# Tuning a minibinder against the endoribonuclease YbeY

The surface this binder covers on bacterial YbeY runs from acidic side chains on a β-sheet, across a leucine and phenylalanine patch, to an exposed strand edge and a neighbouring loop. The starting minibinder has 64 residues and meets that surface with its first helix, its third helix and its tail.

Target sequence: MLEIDNQTPLESDFLLLEKIANVLAPTQIIELVLVSDETIREINKDLRGCDYATDVLSFPLEAIPHTPLGSVVINAPLAQTNALKLGHSLENEIALLFIHGVLHLLGYDHEKDKGEQRQKESELIKAFNLPLSLIERTQD

Starting binder: SEERRRRMKAKLEAFIRENPEEVAEAVAKAENGEKMTMEQKRILRKYKMLLAQYLADSDNYIYF

The predicted pose of the binder on its target:
């Protein structure tokens, strides 16, 4: 189940993201937060002491009944820029970042696994007819 | 590390000190399953995030 905090002028029904969240977390609440560069820099500074913008940040939340188990924070302006560079829509870019972020909330860790996250991402990309750009740019 | 935990504890305590009634109300509403405003949800999110980071053994967030 998806809860949305859209702090940007982006207009969307978010139906694709709701479908993705229902597949990945059918009994849990995932929060999506859409922000600008300034807001994600502030979060990064609070958490890491680093003052730079990133495209997505995933963080788990302390368990309280009836509330999200975690948040995926997406830098919408940077996602727009990257979508243009990669030759696909902003909606597709946000969906790719959301998939990656939600998998991290569910305990996938591509830096420590044996390809389980990559495999799961590939399955979701195929299931939702998304571009392969996430696989290419997260490949190590 | 102990320095990270001390830093997170200080941030959590400052947030609660600056917003004591708002945090208490948001937590109580959430636990009772009551409807919340967007501002109450944002207060709760920050409280939950800081608490989770304080309680974690290491950095408890992911970015890319």
């Amino acid at each position: 189940m998806l809860e949305i905090d859209n702090q940007t002028p982006l207009e969307s029904d978010f139906l694709l993201l709701e479908k993705i969240a229902n597949v990945l977390a059918p009994t849990q609440i995932i929060e999506l937060v859409l922000v600008s560069d300034e807001t994600i820099r502030e979060i990064n500074k609070d958490l890491r002491g680093c003052d730079y913008a990133t495209d997505v940040l995933s963080f788990p939340l302390e368990a309280i009944p009836h509330t999200p188990l975690g948040s995926v924070v997406i830098n919408a302006p940077l996602a727009q820029t990257n979508a243009l560079k990669l030759g696909h829509s902003l909606e597709n870019e946000i969906a790719l970042l959301f998939i990656h972020g939600v998998l991290h909330l569910l305990g996938y860790d591509h830096e420590k696994d044996k390809g389980e996250q990559r495999q799961k991402e590939s399955e979701l990309i195929k299931a939702f007819n998304l571009p392969l750009s996430l696989i290419e740019r997260t490949q190590d | 590390s102990e320095e990270r935990r001390r830093r997170m504890k200080a941030k959590l305590e400052a947030f609660i000190r600056e917003n004591p009634e708002e945090v208490a109300e948001a937590v109580a509403k959430a636990e009772n399953g009551e409807k919340m405003t967007m501002e109450q949800k944002r207060i709760l999110r920050k409280y939950k995030m800081l608490l989770a980071q304080y309680l974690a053994d290491s950095d408890n967030y992911i970015y890319f």

All structures and binding effects described here are computed, and none has been measured. Each round makes substitutions in the running best, initially the starting binder, and they are kept only where stated.

## Round 1: Arg45 to Gly

Arg45, on the binder's third helix, forms salt bridges with target Asp5 and Glu31 and rests against target Val33. What happens with glycine there?

Prediction: The modelled interaction gets much weaker, and the binder cannot be placed reliably. Glycine has no side chain to pair with the acids and may also loosen the helix.

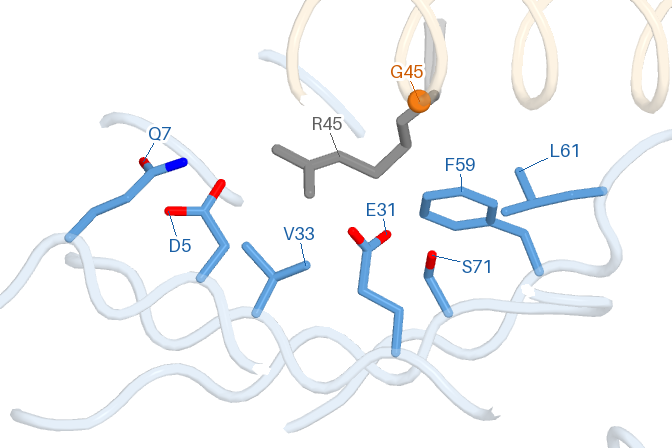
Arg45 to Gly, overlaid on the earlier pose, with the old side chain gray, the new residue orange and target residues, including Asp5, Glu31 and Val33, blue. In every panel, a dashed line is a polar contact in that particular model; the text goes by what most predictions agree on, which may be fewer bonds.

## Round 2: Ala30 to Trp, Lys41 to Asn, Arg45 to Tyr

Ala30, on the second helix, grazes the target's Ile64–Thr67 loop, Lys41 grazes target Glu3, and Arg45 bridges two acids. How do tryptophan, asparagine and tyrosine fare in their places?

Prediction: Predicted binding is far weaker, with no dependable pose. Losing Arg45's charge is a plausible cause, though the three effects cannot be separated.

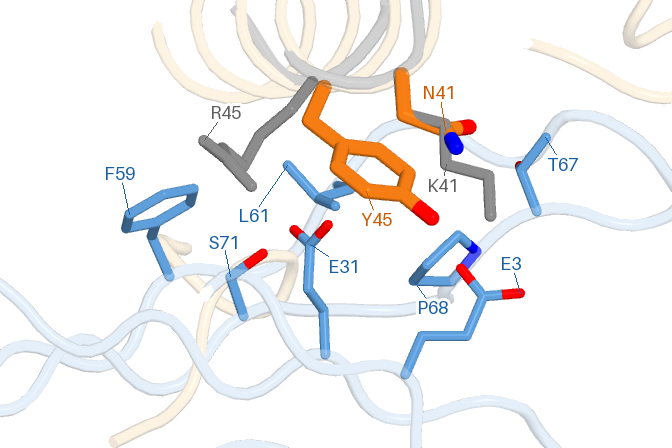
Arg45 to Tyr and Lys41 to Asn, overlaid on the earlier pose near target Glu3, Glu31 and Phe59.

## Round 3: Arg45 to Met

Methionine is long and flexible but uncharged. Can it replace Arg45 against target Asp5, Glu31 and Val33?

Prediction: Predicted binding is weaker. The binder shifts, Met45 settles against target Ile43 and Phe59, and binder Lys41 replaces Arg42 as the partner of target Asp5. A greasy side chain apparently prefers a different neighbourhood.

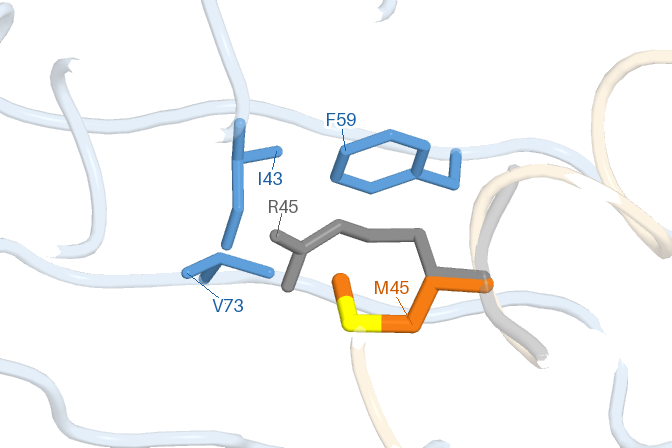
Arg45 to Met in the new pose, with target Ile43, Phe59 and Val73.

## Round 4: Lys48 to Arg, Met49 to Ile, Gln53 to Ala

On the third helix, Lys48 hydrogen-bonds to the target loop at Glu62, Thr67 and Pro68. Met49 covers target Leu47 and Phe59, and Gln53 skims that leucine. What do arginine, isoleucine and alanine do here?

Prediction: The modelled interaction gets much stronger, and this becomes the running best. Binder Arg48 contacts target Leu61 and Thr67, Ile49 meets target Phe59, and Ala53 has no steady partner. Elsewhere, Lys41 gains a salt bridge to target Glu3, and Tyr63 reaches target Asp109. The helix may sit better, but this round alone cannot assign credit.

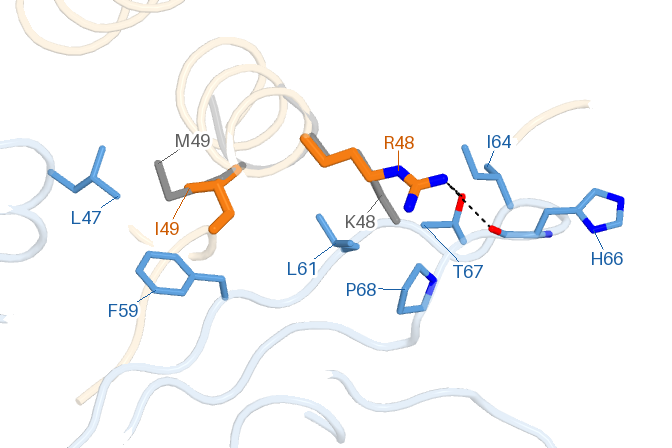
Lys48 to Arg and Met49 to Ile, with target Leu47, Phe59, Leu61 and Thr67.

## Round 5: Met8 to Phe, Arg48 to Asp, Ile62 to Glu

Met8, on the first helix, touches target Leu47, and binder Arg48 bonds to target Thr67. In the tail, Ile62 lies against target Leu47, Arg48, Leu57 and Phe59. What follows from a phenylalanine and two acids?

Prediction: Predicted binding is much weaker, and the pose is uncertain. Burying charge beside hydrophobic residues could be costly, although no substitution is tested alone.

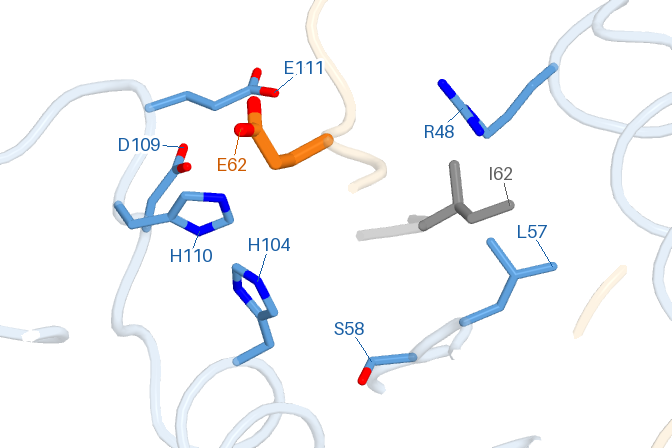
Ile62 to Glu, overlaid on the earlier pose near target Arg48, Leu57 and His104.

## Round 6: Asn60 to Met

Asn60, in the tail, only brushes target Pro60. Does methionine make a difference?

Prediction: The modelled interaction gets far weaker. Met60 reaches target Phe59, but Tyr61 and Phe64 lose their hydrogen bonds to target Leu47 and His104. The new contact may pull the tail out of position.

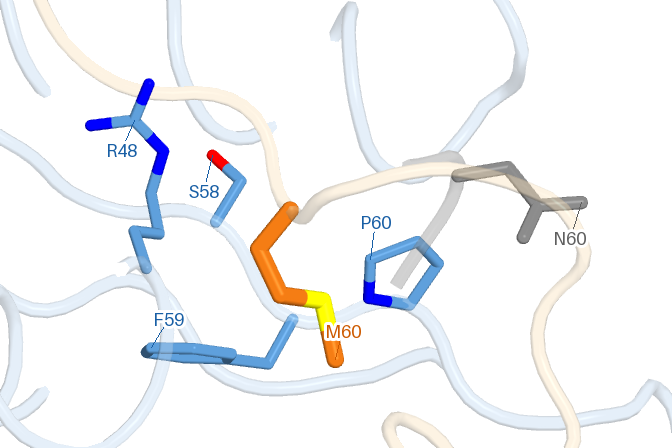
Asn60 to Met in the new pose, with target Phe59 and Pro60.

## Round 7: Lys41 to Gln, Arg42 to Pro, Ile49 to Val

Lys41 and Arg42 pair with target Glu3 and Asp5, while Ile49 touches target Phe59. How does the third helix respond to glutamine, proline and valine?

Prediction: Binding is predicted to be much weaker, and no reliable arrangement emerges. Two positive charges disappear and proline tends to break helices, so either could contribute.

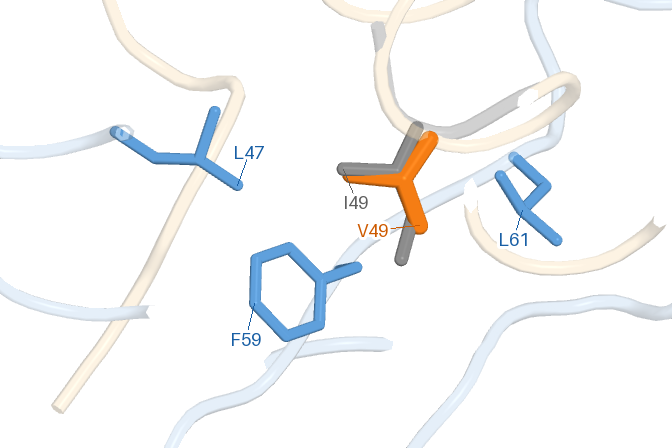
Ile49 to Val, with target Leu47, Phe59 and Leu61.

## Round 8: Ala30 to Leu, Gly33 to Ser, Tyr63 to Asp

Ala30 and Gly33 lightly touch target His66. Tyr63 pairs its backbone with target Ser58 and lies against target Pro60, His104 and Asp109. What if they become leucine, serine and aspartate?

Prediction: Predicted binding is far weaker, leaving the placement unresolved. Exchanging a ring for an acid beside target Asp109 is one possible cause among the three changes.

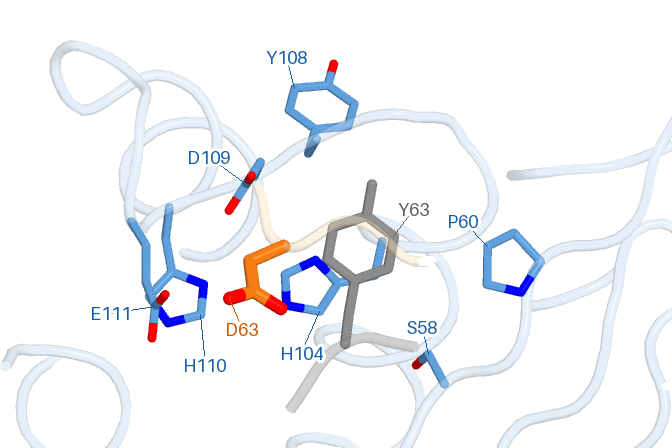
Tyr63 to Asp, overlaid on the earlier pose near target Pro60, His104 and Asp109.

## Round 9: Arg42 to His, Arg45 to Lys, Phe64 to Trp

Both arginines pair with target Asp5, and the terminal Phe64 leans on target Arg48 and Glu111. Can histidine, lysine and tryptophan fill these roles?

Prediction: The modelled interaction gets much weaker, without a trustworthy pose. Disrupted salt bridges or the larger ring might be responsible.

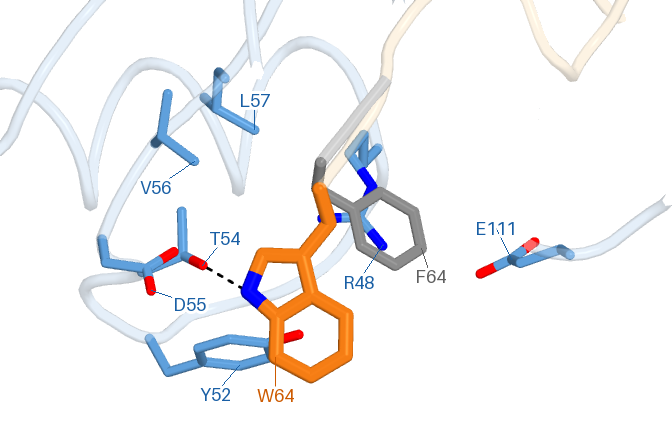
Phe64 to Trp, with target Arg48, Val56 and Glu111.

## Round 10: Ile62 to Ala

Ile62 touches target Leu47, Arg48, Leu57 and Phe59. What does trimming it to alanine do?

Prediction: Predicted binding is about the same, and isoleucine stays. Ala62 still meets target Arg48 and Phe59, while Ile49 picks up target Leu47, perhaps compensating for the lost bulk.

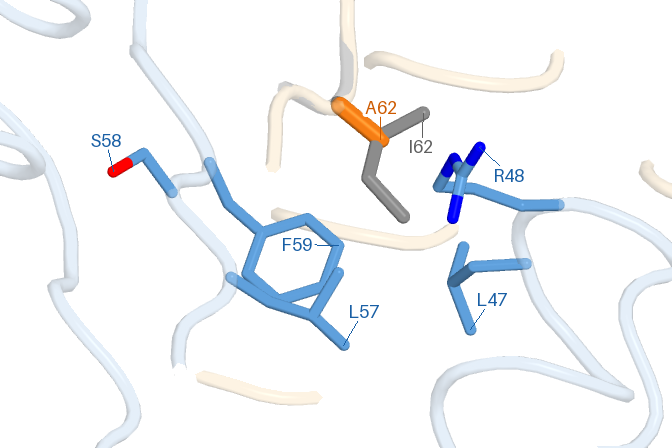
Ile62 to Ala, with target Leu47, Arg48, Leu57 and Phe59.

## Round 11: Arg48 to Lys

Binder Arg48 rests on target Leu61 and Thr67, hydrogen-bonding to the latter. What happens when the original lysine returns?

Prediction: The modelled interaction gets weaker, suggesting that arginine contributes to the gain in round 4. Lysine keeps that hydrogen bond and adds one to the backbone of target Glu62, but fits less closely against target Thr67. Since the charge is unchanged, side-chain shape may matter.

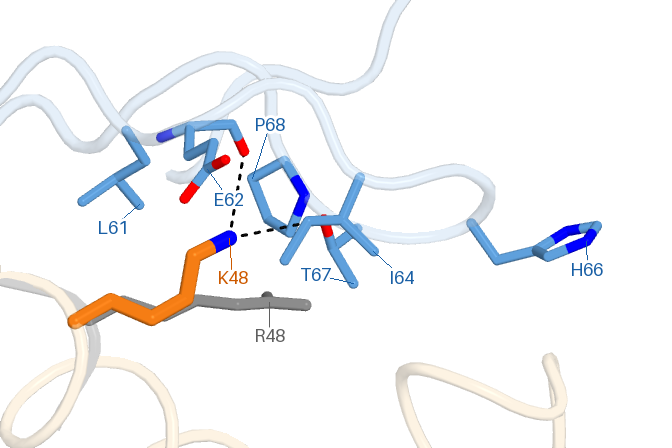
Arg48 to Lys, with target Leu61, Glu62 and Thr67.

## Round 12: Ser58 to Asp

The binder's Ser58, in the loop after the third helix, has no steady target contact. Does an acid there matter?

Prediction: Predicted binding is stronger, making this the running best. Asp58 just grazes target Lys112, while binder Arg7 and Arg48 gain hydrogen bonds to the target backbone at Asp46 and Glu62. Charge attraction may help, though so light a contact is an incomplete explanation.

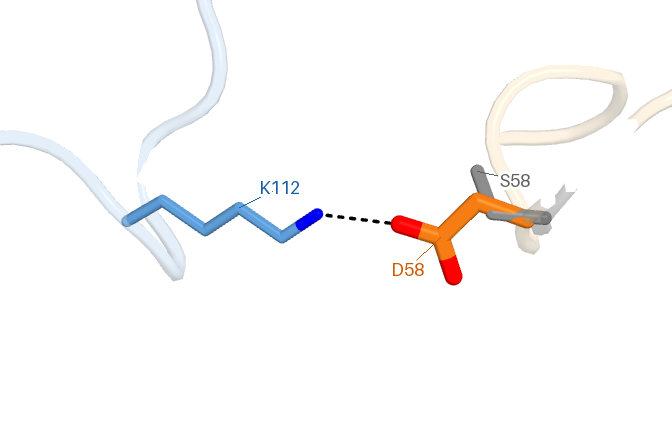
Ser58 to Asp, with target Lys112.

## Round 13: Lys9 to Glu, Ile62 to Pro, Tyr63 to Phe

Lys9 has no steady partner, Ile62 covers the hydrophobic patch, and Tyr63 lies against target Pro60, His104 and Asp109. How do glutamate, proline and phenylalanine compare?

Prediction: The modelled interaction is essentially unchanged, so the running best stands. Glu9 stays out of contact, and Pro62 and Phe63 keep their predecessors' partners. The tyrosine hydroxyl appears dispensable in this combination.

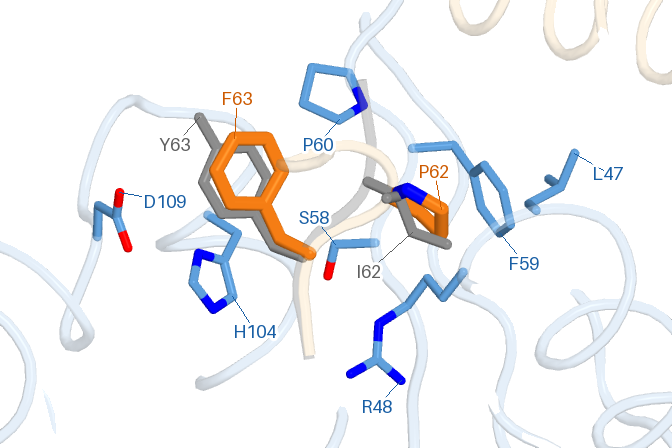
Tyr63 to Phe and Ile62 to Pro, with target Ser58, Phe59, Pro60 and His104.

## Round 14: Arg45 to Ile

Besides bridging target Asp5 and Glu31, Arg45 touches the target's hydrophobic Val33. Does isoleucine suit this spot?

Prediction: Predicted binding is much weaker. Ile45 touches target Asp5 and Val33, but the binder shifts, and its Lys11 and Lys41 lose their salt bridges too. Arg45 probably helps position the whole interface.

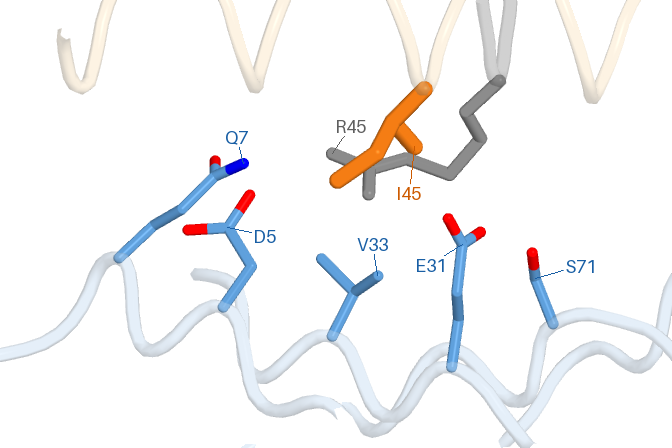
Arg45 to Ile, with target Asp5, Glu31 and Val33.

## Round 15: Tyr61 to His

Tyr61, in the tail, hydrogen-bonds to the backbone of target Leu47. What changes with histidine?

Prediction: The modelled interaction gets weaker. His61 merely skims target Ser58, Phe59 and Pro60, and Phe64 loses its bond to target His104. Histidine is probably too short to reach tyrosine's partner.

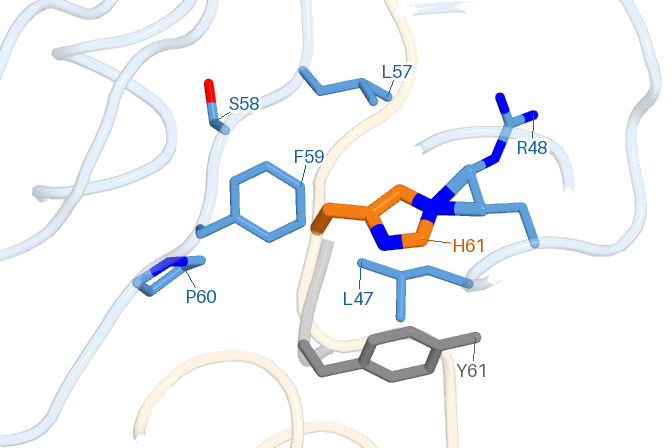
Tyr61 to His in the new pose, with target Leu47, Ser58, Phe59 and Pro60.

## Round 16: Arg45 to Lys

Arg45 offers a positive charge to target Asp5 and Glu31. How does lysine, also positive, do as the only substitution?

Prediction: Predicted binding is far weaker, and the binder finds no convincing position. Arginine's broad, forked tip can probably span both acids in a way that lysine's single amine cannot.

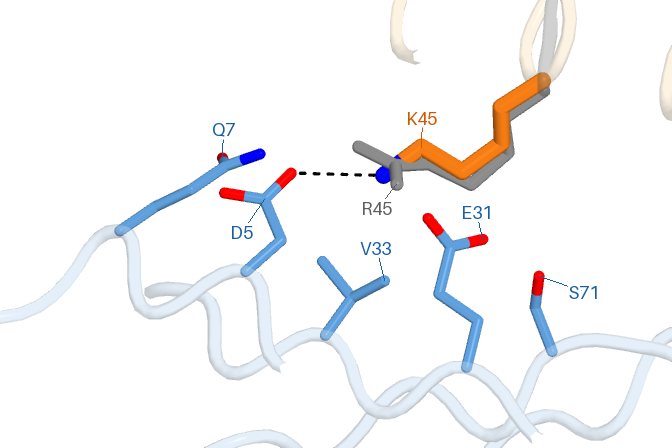
Arg45 to Lys, with target Asp5, Glu31 and Val33.

## Round 17: Arg45 to Asn

Arg45's salt bridges to target Asp5 and Glu31 combine charge with hydrogen bonding. What about asparagine, a neutral hydrogen-bond donor?

Prediction: The modelled interaction gets much weaker. Asn45 bonds to target Glu31 and Ser71, but binder Lys41 loses its salt bridge and binder Arg48 loses hydrogen bonds to the target loop. The short amide seems unable to match arginine's reach and charge.

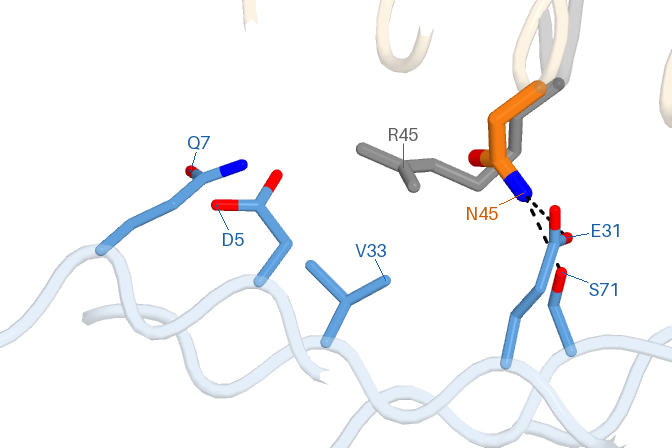
Arg45 to Asn, with target Asp5, Glu31 and Ser71.

## Round 18: Arg48 to Gln

Binder Arg48 now hydrogen-bonds to target Glu62, Thr67 and Pro68 and lies along target Leu61 and Ile64. Can neutral glutamine take over?

Prediction: Predicted binding is about level, and arginine stays. Gln48 keeps all those partners except Pro68, suggesting that fit and hydrogen bonding count for more here than positive charge.

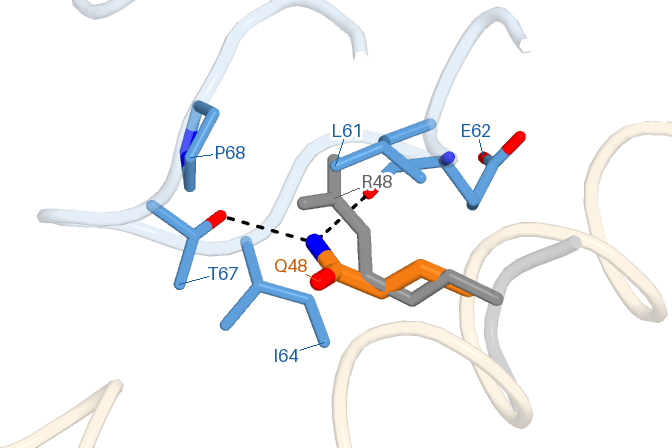
Arg48 to Gln, with target Leu61, Glu62, Ile64 and Thr67.

## Round 19: Ile62 to Arg

Ile62 sits among target Leu47, Arg48, Leu57 and Phe59. How does arginine fare there?

Prediction: The modelled interaction gets far weaker. Arg62 only brushes target Ser58 and His104, and the neighbouring Tyr61 and Tyr63 lose contacts. A long cation likely fits poorly on a greasy patch that already has an arginine.

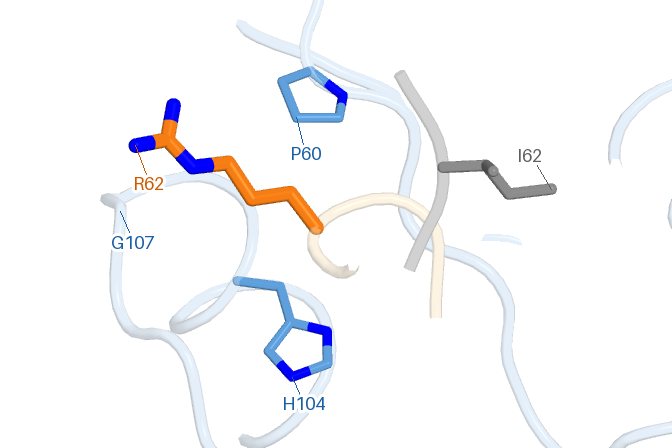
Ile62 to Arg in the new pose, with target Pro60, His104 and Gly107.

## The final design

The best design overall carries Lys48 to Arg, Met49 to Ile and Gln53 to Ala from round 4, plus Ser58 to Asp from round 12. Its predicted binding is much stronger than the starting binder's, and its interface is modelled with confidence.

Final binder: SEERRRRMKAKLEAFIRENPEEVAEAVAKAENGEKMTMEQKRILRKYRILLAAYLADDDNYIYF

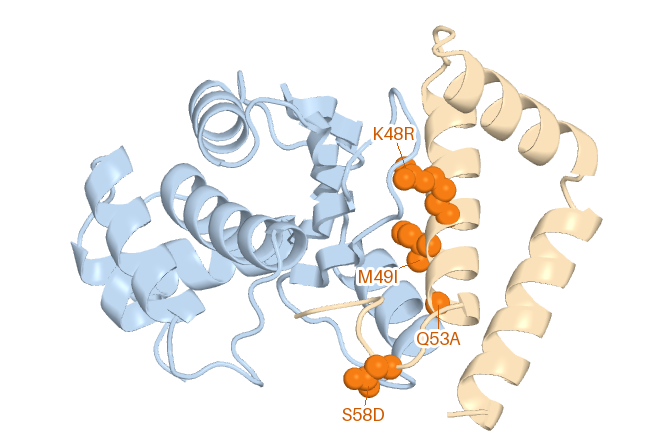
The final complex, with the target pale blue, the binder pale orange and the side chains that differ from the start as orange spheres.

## What YbeY wants from a binder

Above all, the predictions favor arginine at binder position 45, bridging target Asp5 and Glu31. Every replacement tried weakens predicted binding, even lysine. Binder Lys41 and Arg42 add salt bridges on the same acidic sheet, though neither is tested alone.

At binder position 48, the predictions favor a long hydrogen-bond donor that fits the target loop: arginine does better than lysine, and glutamine about matches arginine. An acid is favored at position 58, near target Lys112. Ile49 covers target Phe59, but its separate contribution is unknown.

In the tail, the models favor tyrosine over histidine at 61 and a compact nonpolar residue at 62, and they accept either tyrosine or phenylalanine at 63. They argue against methionine at 60 and arginine at 62. Less certainly, because these come with other substitutions, they also discourage acids at 48, 62 and 63, and proline within the third helix.